Shaping a minibinder against a Janthinobacterium glyoxalase-domain protein

The target is a glyoxalase/fosfomycin resistance/dioxygenase domain-containing protein from Janthinobacterium. The site considered here combines nonpolar side chains, loops rich in serine and glycine, and a strand bearing an acidic residue.

Target sequence: MESRKETPILDSINIGIYCLNFDEAKNFYIENLGFYITMDSTIQCDSGTSRRLTMAHESNKNFSIEFIHPSSIEQAHHVGSKGGTINLFTLPTKNIDILKERLGKTAFFVNYVEAPYASFLSVEDPMGNNICLYEPC

The starting design is a helical minibinder of 93 residues: SEEELAAELFRVLIEVVVKMAQLERRAGRLPEKNVELQKRKKRFDRFMREFEERVERGEDLREILREGLRQARRFLAEFKALLKEVRAELAEQ

Computed backbone of the complex, before any changes:
């Protein structure tokens, strides 16, 4: 039986997202999108301390996000543009009305569209990455 | 110390750049806010060029860093304020 985290094989996926305010980011993902913390620690390095923050989602525990502070001006230009002009995440939900009520009056709200085949709620996370929440009809 | 000043300046400049990028992505639908953004970006770009030139000329590094940090903090406050205005206007639409 395979051990997920104790075996040095390709067991999980971790993607990095540039972030300045780690507390703001984690609060958004926990409160609104159902993520939970898998690691939040501080690392000592030559230039001082560095924070490591990773989060996963109940729907797929083998997938995680790592929040990364930019360490250069070049990296800073990319904060909030992980997916470029497309969605960083597209997340199905069984009740978009609850999410619309929760997010629709916040600064994270971008747009809401009802189509014959689905309803779509577009938001931005605190960094500015695009997120689409949708409920199929 | 000069090292502490340089580190703090770098941290503030990173935040300025992030706020400018966030504004660039959001202000396109708000013509007057976009005009204001471009004016502030031009001032920031000039500040960065002048800062780099003073360093290359070997001027007093401690004074350059102190003045640079004061100016960077002012730019950060200006971009933060503009971003708050832009977000508020977009939420009303």
């Amino acid at each position: 039986m395979e051990s997920r985290k104790e075996t040095p094989i390709l067991d999980s996926i971790n993607i990095g997202i540039y972030c300045l305010n780690f507390d703001e980011a984690k609060n958004f993902y926990i409160e609104n999108l159902g993520f939970y913390i898998t690691m939040d620690s501080t690392i000592q390095c030559d230039s001082g301390t560095s924070r490591r923050l990773t989060m996963a989602h109940e729907s797929n525990k083998n997938f995680s996000i790592e929040f990364i502070h930019p360490s250069s001006i070049e990296q800073a230009h990319h904060v909030g543009s992980k997916g470029g002009t497309i969605n960083l995440f597209t997340l199905p939900t069984k009740n978009i009305d609850i999410l619309k009520e929760r997010l629709g009056k916040t600064a994270f709200f971008v747009n809401y569209v009802e189509a014959p085949y689905a309803s779509f709620l577009s938001v931005e996370d605190p960094m500015g990455n695009n997120i689409c929440l949708y409920e199929p009809c | 110390s000069e090292e502490e000043l340089a580190a703090e300046l770098f941290r503030v400049l990173i935040e300025v750049v992030v706020k400018m990028a966030q504004l660039e992505r959001r202000a396109g639908r708000l013509p007057e806010k976009n005009v204001e953004l471009q004016k502030r970006k031009k001032r920031f770009d000039r500040f960065m060029r002048e800062f780099e030139e003073r360093v290359e000329r070997g001027e007093d590094l401690r004074e350059i860093l102190r003045e640079g940090l004061r100016q960077a903090r002012r730019f950060l406050a200006e971009f933060k304020a503009l971003l708050k205005e832009v977000r508020a206007e977009l939420a009303e639409q």

Every structure and every effect on binding described here is predicted by computation rather than measured.

At the start, the binder lays its first helix across the site. Its Phe10, Ile14, Val17 and Val18 cover a patch that includes target Leu20, Pro70 through Ile73, Ala76, His77 and Val79. Farther along, binder Gln22 and Arg25 form hydrogen bonds to the target backbone, and binder Arg26 pairs with target Glu124. Each round alters the current lead, meaning the best design so far, and is judged against it.

Round 1 combines F10Q, L13I and L82E. From what the model says, the set likely has little effect on binding. In the first helix, binder Phe10 rests against target Ser71, Ser72 and Ile73, whereas glutamine only grazes Ser71. Binder Ile13 sits more closely against target Ile73 than leucine does, and position 82, in the third helix, makes no lasting contact in either form. The gain at 13 may offset the loss at 10, but neither is tested alone. The starting design remains the current lead.

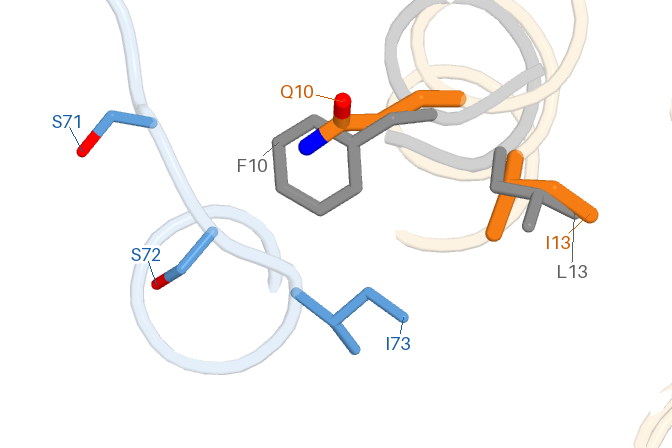
F10Q and L13I beside target Ser71, Ser72 and Ile73, with old side chains in gray, new ones in orange and target residues in blue. Dashes in these pictures mark polar contacts in a single prediction; the text follows the consensus of the predictions, so the two can differ.

Round 2 makes the single mutation F10V. With it, the binder appears in the prediction to bind the target less tightly. The model cannot place this variant reliably, so there are no new contacts to inspect. Valine is nonpolar but short and branched near the backbone, and it plausibly cannot cover target Ser71 through Ile73 as the ring does. Phe10 stays.

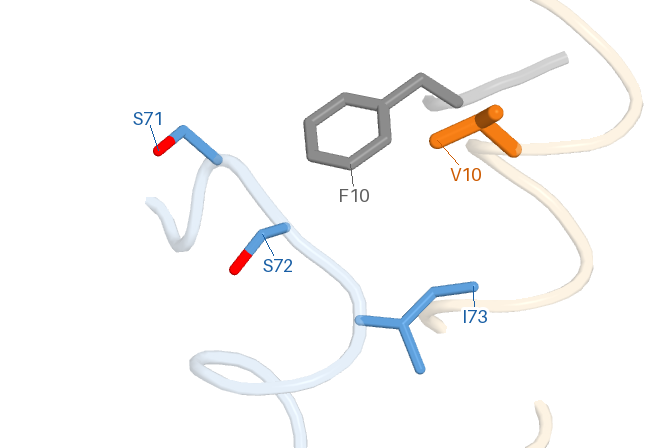
F10V with target Ser71, Ser72 and Ile73.

Round 3 tries F10E. Think of it as a predicted downgrade to binding. Again, no dependable arrangement of the complex emerges. Glutamate removes the aromatic surface and would bring a charge close to target Ile73, where shedding water is likely to be costly. The similarly sized but neutral glutamine is tolerated in round 1, which fits this idea, although it has other mutations alongside it. The current lead is unchanged.

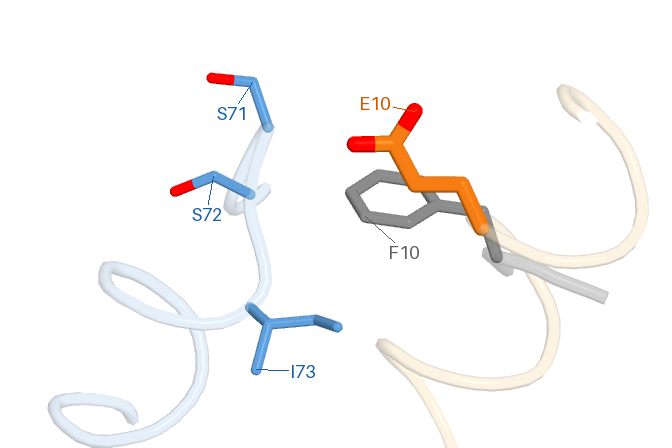
F10E with target Ser71, Ser72 and Ile73.

Round 4 introduces I14M, one turn along the first helix. The variant's computed engagement with the target likely intensifies. Binder Ile14 touches target Pro70, Ser72 and Ala76; methionine keeps Ala76 and exchanges the others for Leu20, His69 and Ile73. Its longer, flexible chain seems to reach more of the nonpolar patch in this pose, enough to outweigh the loss of contact between binder Phe10 and target Ser71. The I14M variant becomes the current lead.

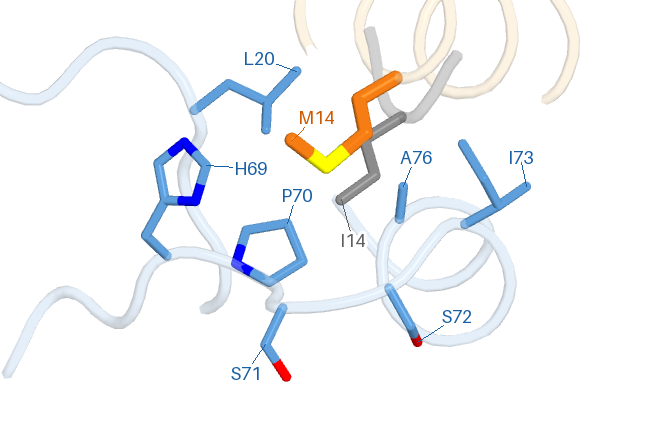
I14M among target Leu20, His69, Pro70, Ser71, Ser72, Ile73 and Ala76.

Round 5 tests V18G. From what the model says, this mutation likely diminishes binding greatly. Binder Val18, midway along the first helix, nestles among target Leu20, Ala76 and Val79, and the glycine variant has no trustworthy placement on the target. Removing the side chain, with no other change to compensate, probably leaves this nonpolar surface uncovered. Glycine also tends to loosen a helix. The mutation is set aside.

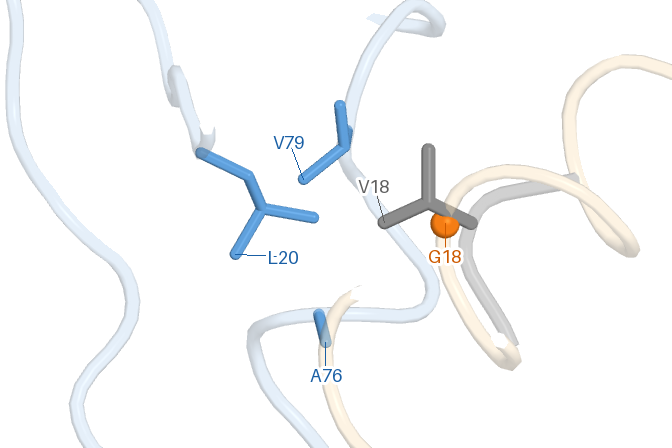
V18G with target Leu20, Ala76 and Val79.

Round 6 brings together F10M, A21Q and R25H, all in the first helix. With these, the modelled binder appears to bind about as tightly as the current lead. Binder Met10 keeps target Ile73 but lets go of Ser72. Binder Gln21 lies against target His77 and forms a hydrogen bond to its backbone, where alanine hardly reaches. Binder His25 gives up arginine's bond to the backbone of target Val79 and only skims Gly80, Ser81 and Gly128. Gains and losses may cancel, and none of these mutations is kept.

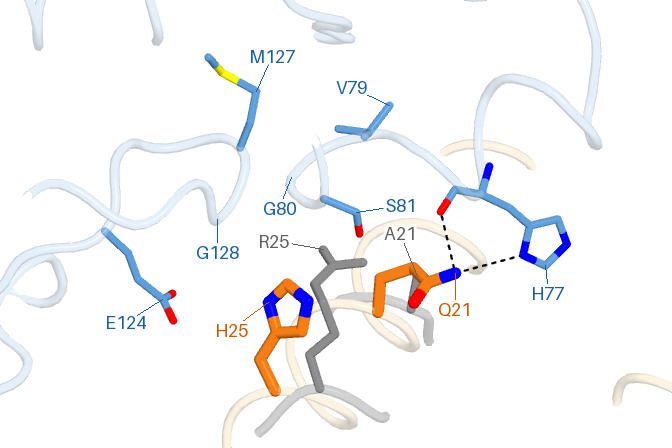
R25H and A21Q with target residues including His77, Val79, Gly80, Ser81 and Gly128.

Round 7 makes R26Q, toward the end of the first helix. Think of this as a downgrade to computed binding. Binder Arg26 forms a salt bridge with target Glu124 and hydrogen bonds to Asn130 and the backbone of Gly128. Glutamine, shorter and uncharged, manages only a hydrogen bond to Glu124. Binder Gln22 and Arg25 also lose their bonds to the target backbone, which suggests that the long, positive side chain steadies this whole end of the helix. Arg26 stays.

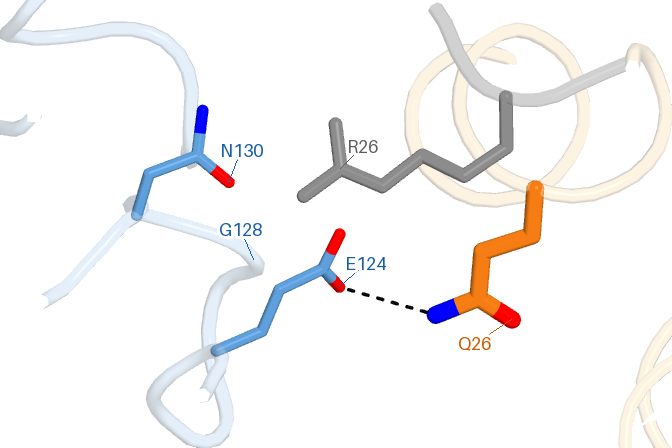
R26Q with target Glu124, Gly128 and Asn130.

Round 8 tries V17M. The variant's predicted engagement with the target likely fades. In the current lead, binder Val17 meets Ala76 and His77 on a target helix, and methionine keeps these while adding Ile73. The contacts therefore do not explain the result, though confining a longer, more flexible chain may carry a cost. Val17 is retained.

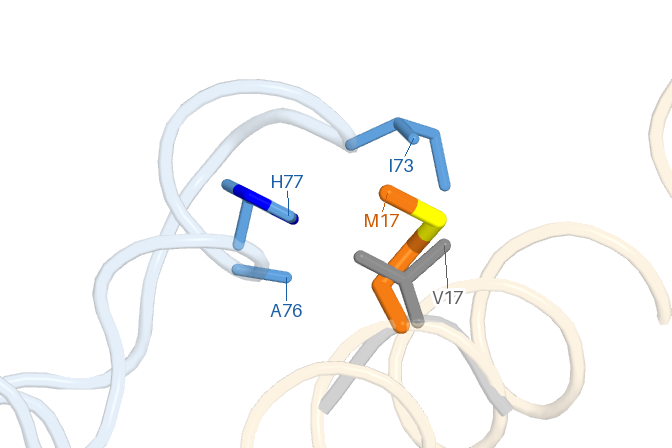
V17M with target Ile73, Ala76 and His77.

Round 9 combines F10L, R26Y and R87Y. From what the model says, the combination likely diminishes binding. Binder Leu10 holds target Ile73 but not Ser72. In the current lead, binder Arg26 and the third helix's Arg87 both form salt bridges with target Glu124; Tyr26 merely brushes that residue, and Tyr87 has no stable partner. Lost charge pairing is a reasonable explanation, in keeping with round 7, but the share of each mutation is unknown. The current lead stands.

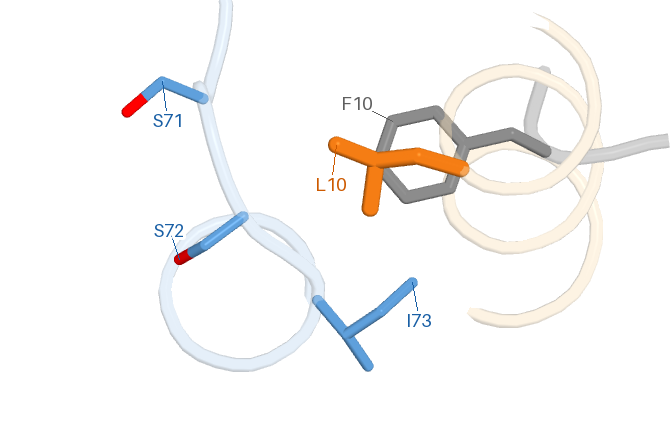
F10L with target Ser71, Ser72 and Ile73.

Round 10 introduces E15D, L90P and A91L. With them, the binder is predicted to hold the target about as tightly as before. Binder Asp15 lies against target Leu20 as glutamate does. Near the end of the third helix, Pro90 and Leu91 make only glancing contact with target Phe109, where the original residues make no consistent contact. Proline usually disrupts a helix, but so close to the terminus it may have little to disturb. The mutations are not carried forward.

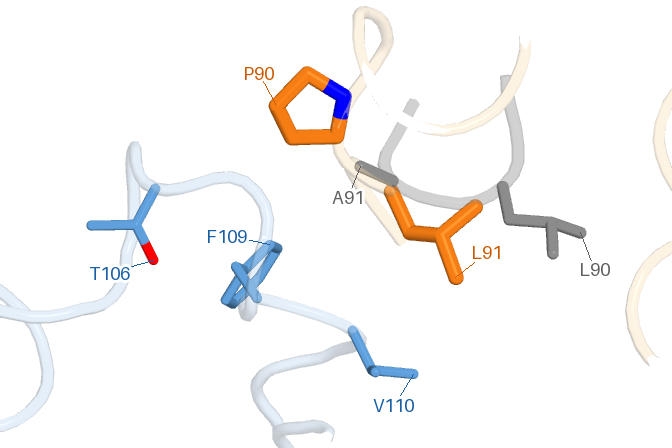
A91L and L90P with target Thr106, Phe109 and Val110.

Round 11 applies M14I, V18G and K19Y to the first helix. Think of the set as a large predicted upgrade to binding. The binder shifts on the target, and its restored Ile14 now lies along target Pro70, Ser71, Ser72 and Ile73. Binder Gly18 scarcely meets the surface that valine covers, while Tyr19 leans on target Leu20, where lysine has no lasting contact. Binder Glu15 gains a hydrogen bond to target His69, and binder Gln22 trades its backbone hydrogen bond for close contact with target Val79 and Met127. Binder Arg25 loses its bond to target Val79, and binder Arg87 leaves target Glu124.

The comparison with round 5 is instructive, since V18G alone is strongly unfavorable there. One reading is that glycine lets the helix settle differently once tyrosine is available to cover target Leu20. No variant separates these effects, so the credit belongs to the combination, which becomes the current lead.

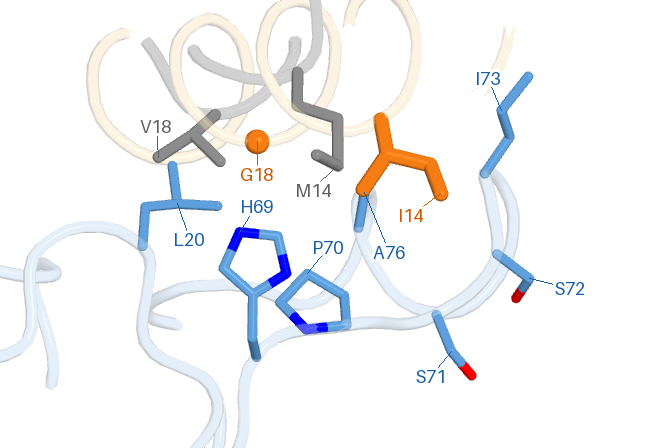
M14I and V18G among target Leu20, His69, Pro70, Ser71, Ser72, Ile73 and Ala76.

Round 12 makes Q22M, R25H and R87L. The variant's modelled engagement with the target likely remains steady. Binder Met22 adds target Leu20 to glutamine's contacts with Val79 and Met127. Binder His25 bonds to the backbone of target Val79, Gly80 and Ser81, in place of arginine's bonds to Gly80 and Gly128. Binder Leu87 keeps target Ala107 but loses arginine's salt bridge, now with Glu24, and its bond to the Pro126 backbone. Added nonpolar contact may balance the polar losses. The current lead is kept.

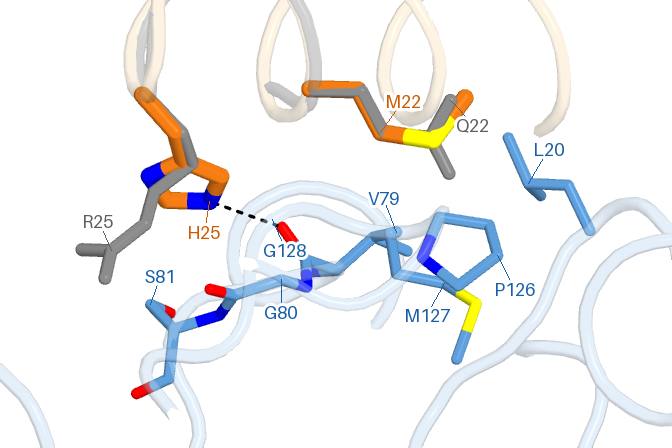
R25H and Q22M with target Leu20, Val79, Gly80, Ser81, Pro126, Met127 and Gly128.

Round 13 tests I14Y. From what the model says, it likely diminishes binding. Binder Tyr14 still meets target Ser71, Ser72 and Ile73, and it adds a hydrogen bond to the Ser71 backbone. However, it loses target Pro70, and the neighboring binder Phe10 comes away from target Ile73. The rigid ring may be too bulky for a space that accepts isoleucine or, in the earlier pose, methionine. Ile14 stays.

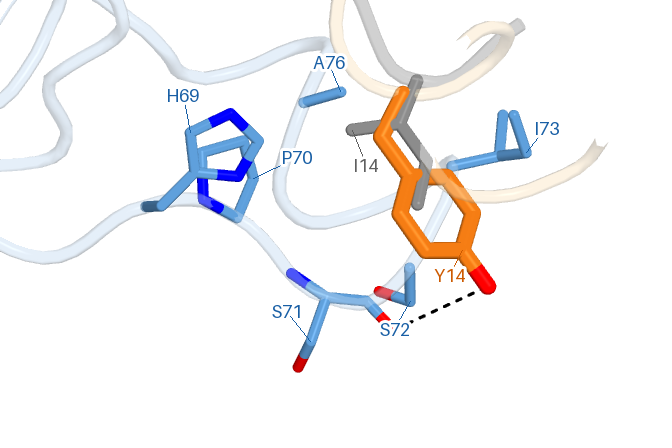
I14Y with target His69, Pro70, Ser71, Ser72, Ile73 and Ala76.

Round 14 tries A21T. With this mutation, the binder appears in the computation to bind just about as tightly. Both alanine and threonine sit against target His77, and threonine adds a hydrogen bond to the backbone of target Ala76. Such a bond often replaces one to water, which may be why it brings no clear benefit. The current lead keeps Ala21.

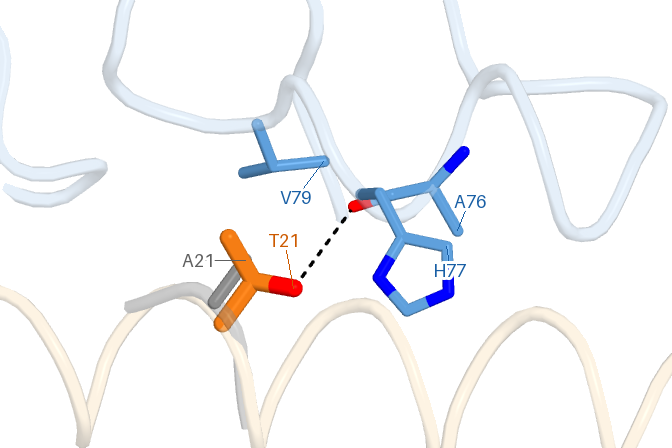
A21T with target Ala76, His77 and Val79.

Round 15 combines V17T, A21Y and A91Y. Think of these as a large downgrade to expected binding. Binder Thr17 keeps target Ile73 and Ala76 but loses His77, and it puts a hydroxyl where valine has a methyl. The tyrosines meet the same target residues as the alanines they replace: His77 for position 21, and Thr106 and Ala107 for position 91. Elsewhere, binder Phe10 leaves target Ile73, binder Arg26 loses its bond to the target Asp125 backbone, and binder Arg29 loses its salt bridge with target Glu124. Such scattered losses suggest that the added bulk props the binder away from the site, although no single mutation can be blamed. All are discarded.

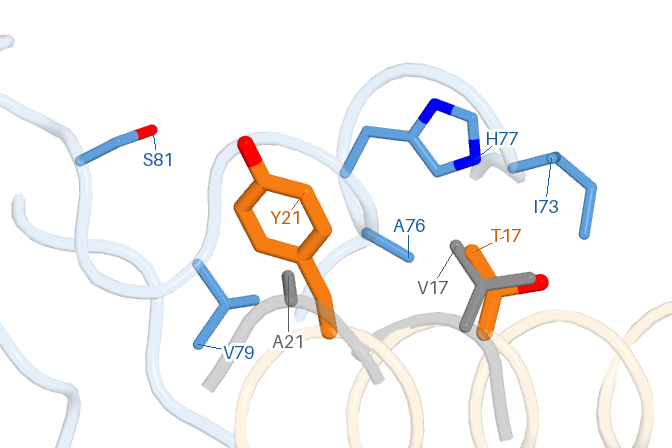
V17T and A21Y with target Ile73, Ala76, His77, Val79 and Ser81.

Round 16 makes Q71D in the binder's third helix. The variant's predicted engagement with the target likely remains steady. Neither glutamine nor aspartate stays in touch with the target, so the new charge presumably has little bearing on the interface. The mutation is not adopted.

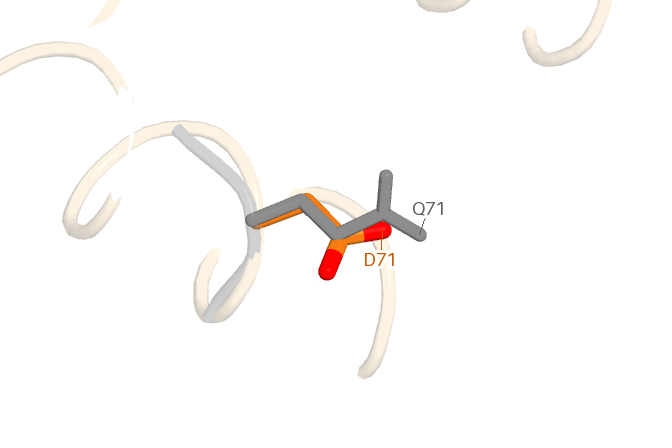
Q71D, with no target residue close enough to be drawn.

The best design overall is the one from round 11, which is predicted to bind far better than the start and has a confidently modelled interface. Because position 14 returns to isoleucine, it differs from the starting design only by V18G and K19Y.

Final sequence: SEEELAAELFRVLIEVVGYMAQLERRAGRLPEKNVELQKRKKRFDRFMREFEERVERGEDLREILREGLRQARRFLAEFKALLKEVRAELAEQ

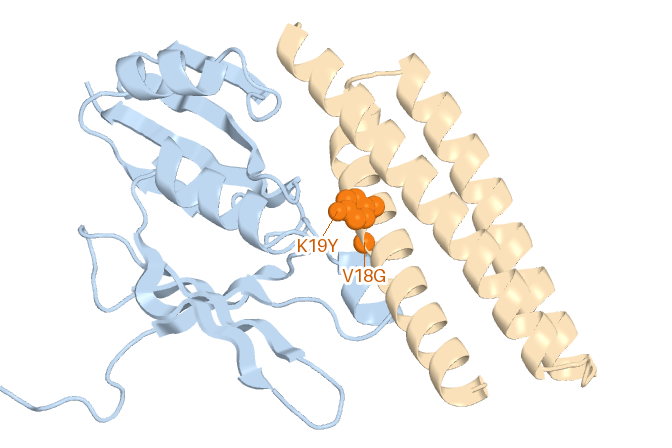
The whole final complex, with the target in pale blue, the binder in pale orange and side chains that differ from the start as orange spheres.

The predictions favor a binder whose first helix presents a nonpolar face to the target surface from Pro70 to His77. That face has phenylalanine at position 10, a medium-sized nonpolar residue at 14 and valine at 17. Alanine suffices at 21, where threonine is also tolerated. Target Leu20 is best served by binder Tyr19 together with Gly18 and Ile14; in the design with Lys19 and Met14, valine at 18 is much preferred to glycine.

At the polar end of the site, the predictions favor arginine at binder position 26, joined by Arg29, to pair with target Glu124. Binder position 25 suits a hydrogen-bond donor facing the backbone around target Gly80, and binder Glu15 and Gln22 add contacts with target His69 and with Val79 and Met127, respectively. Binder Arg87, Leu90 and Ala91 lend support around target Ala107, though positions 22, 25 and 87 can change together at little predicted cost.

The changes to avoid, on these predictions, are valine or glutamate at binder position 10, tyrosine at 14, methionine at 17, glycine at 18 without its accompanying mutations, loss of the positive charge at 26, and threonine at 17 combined with bulky rings at 21 and 91.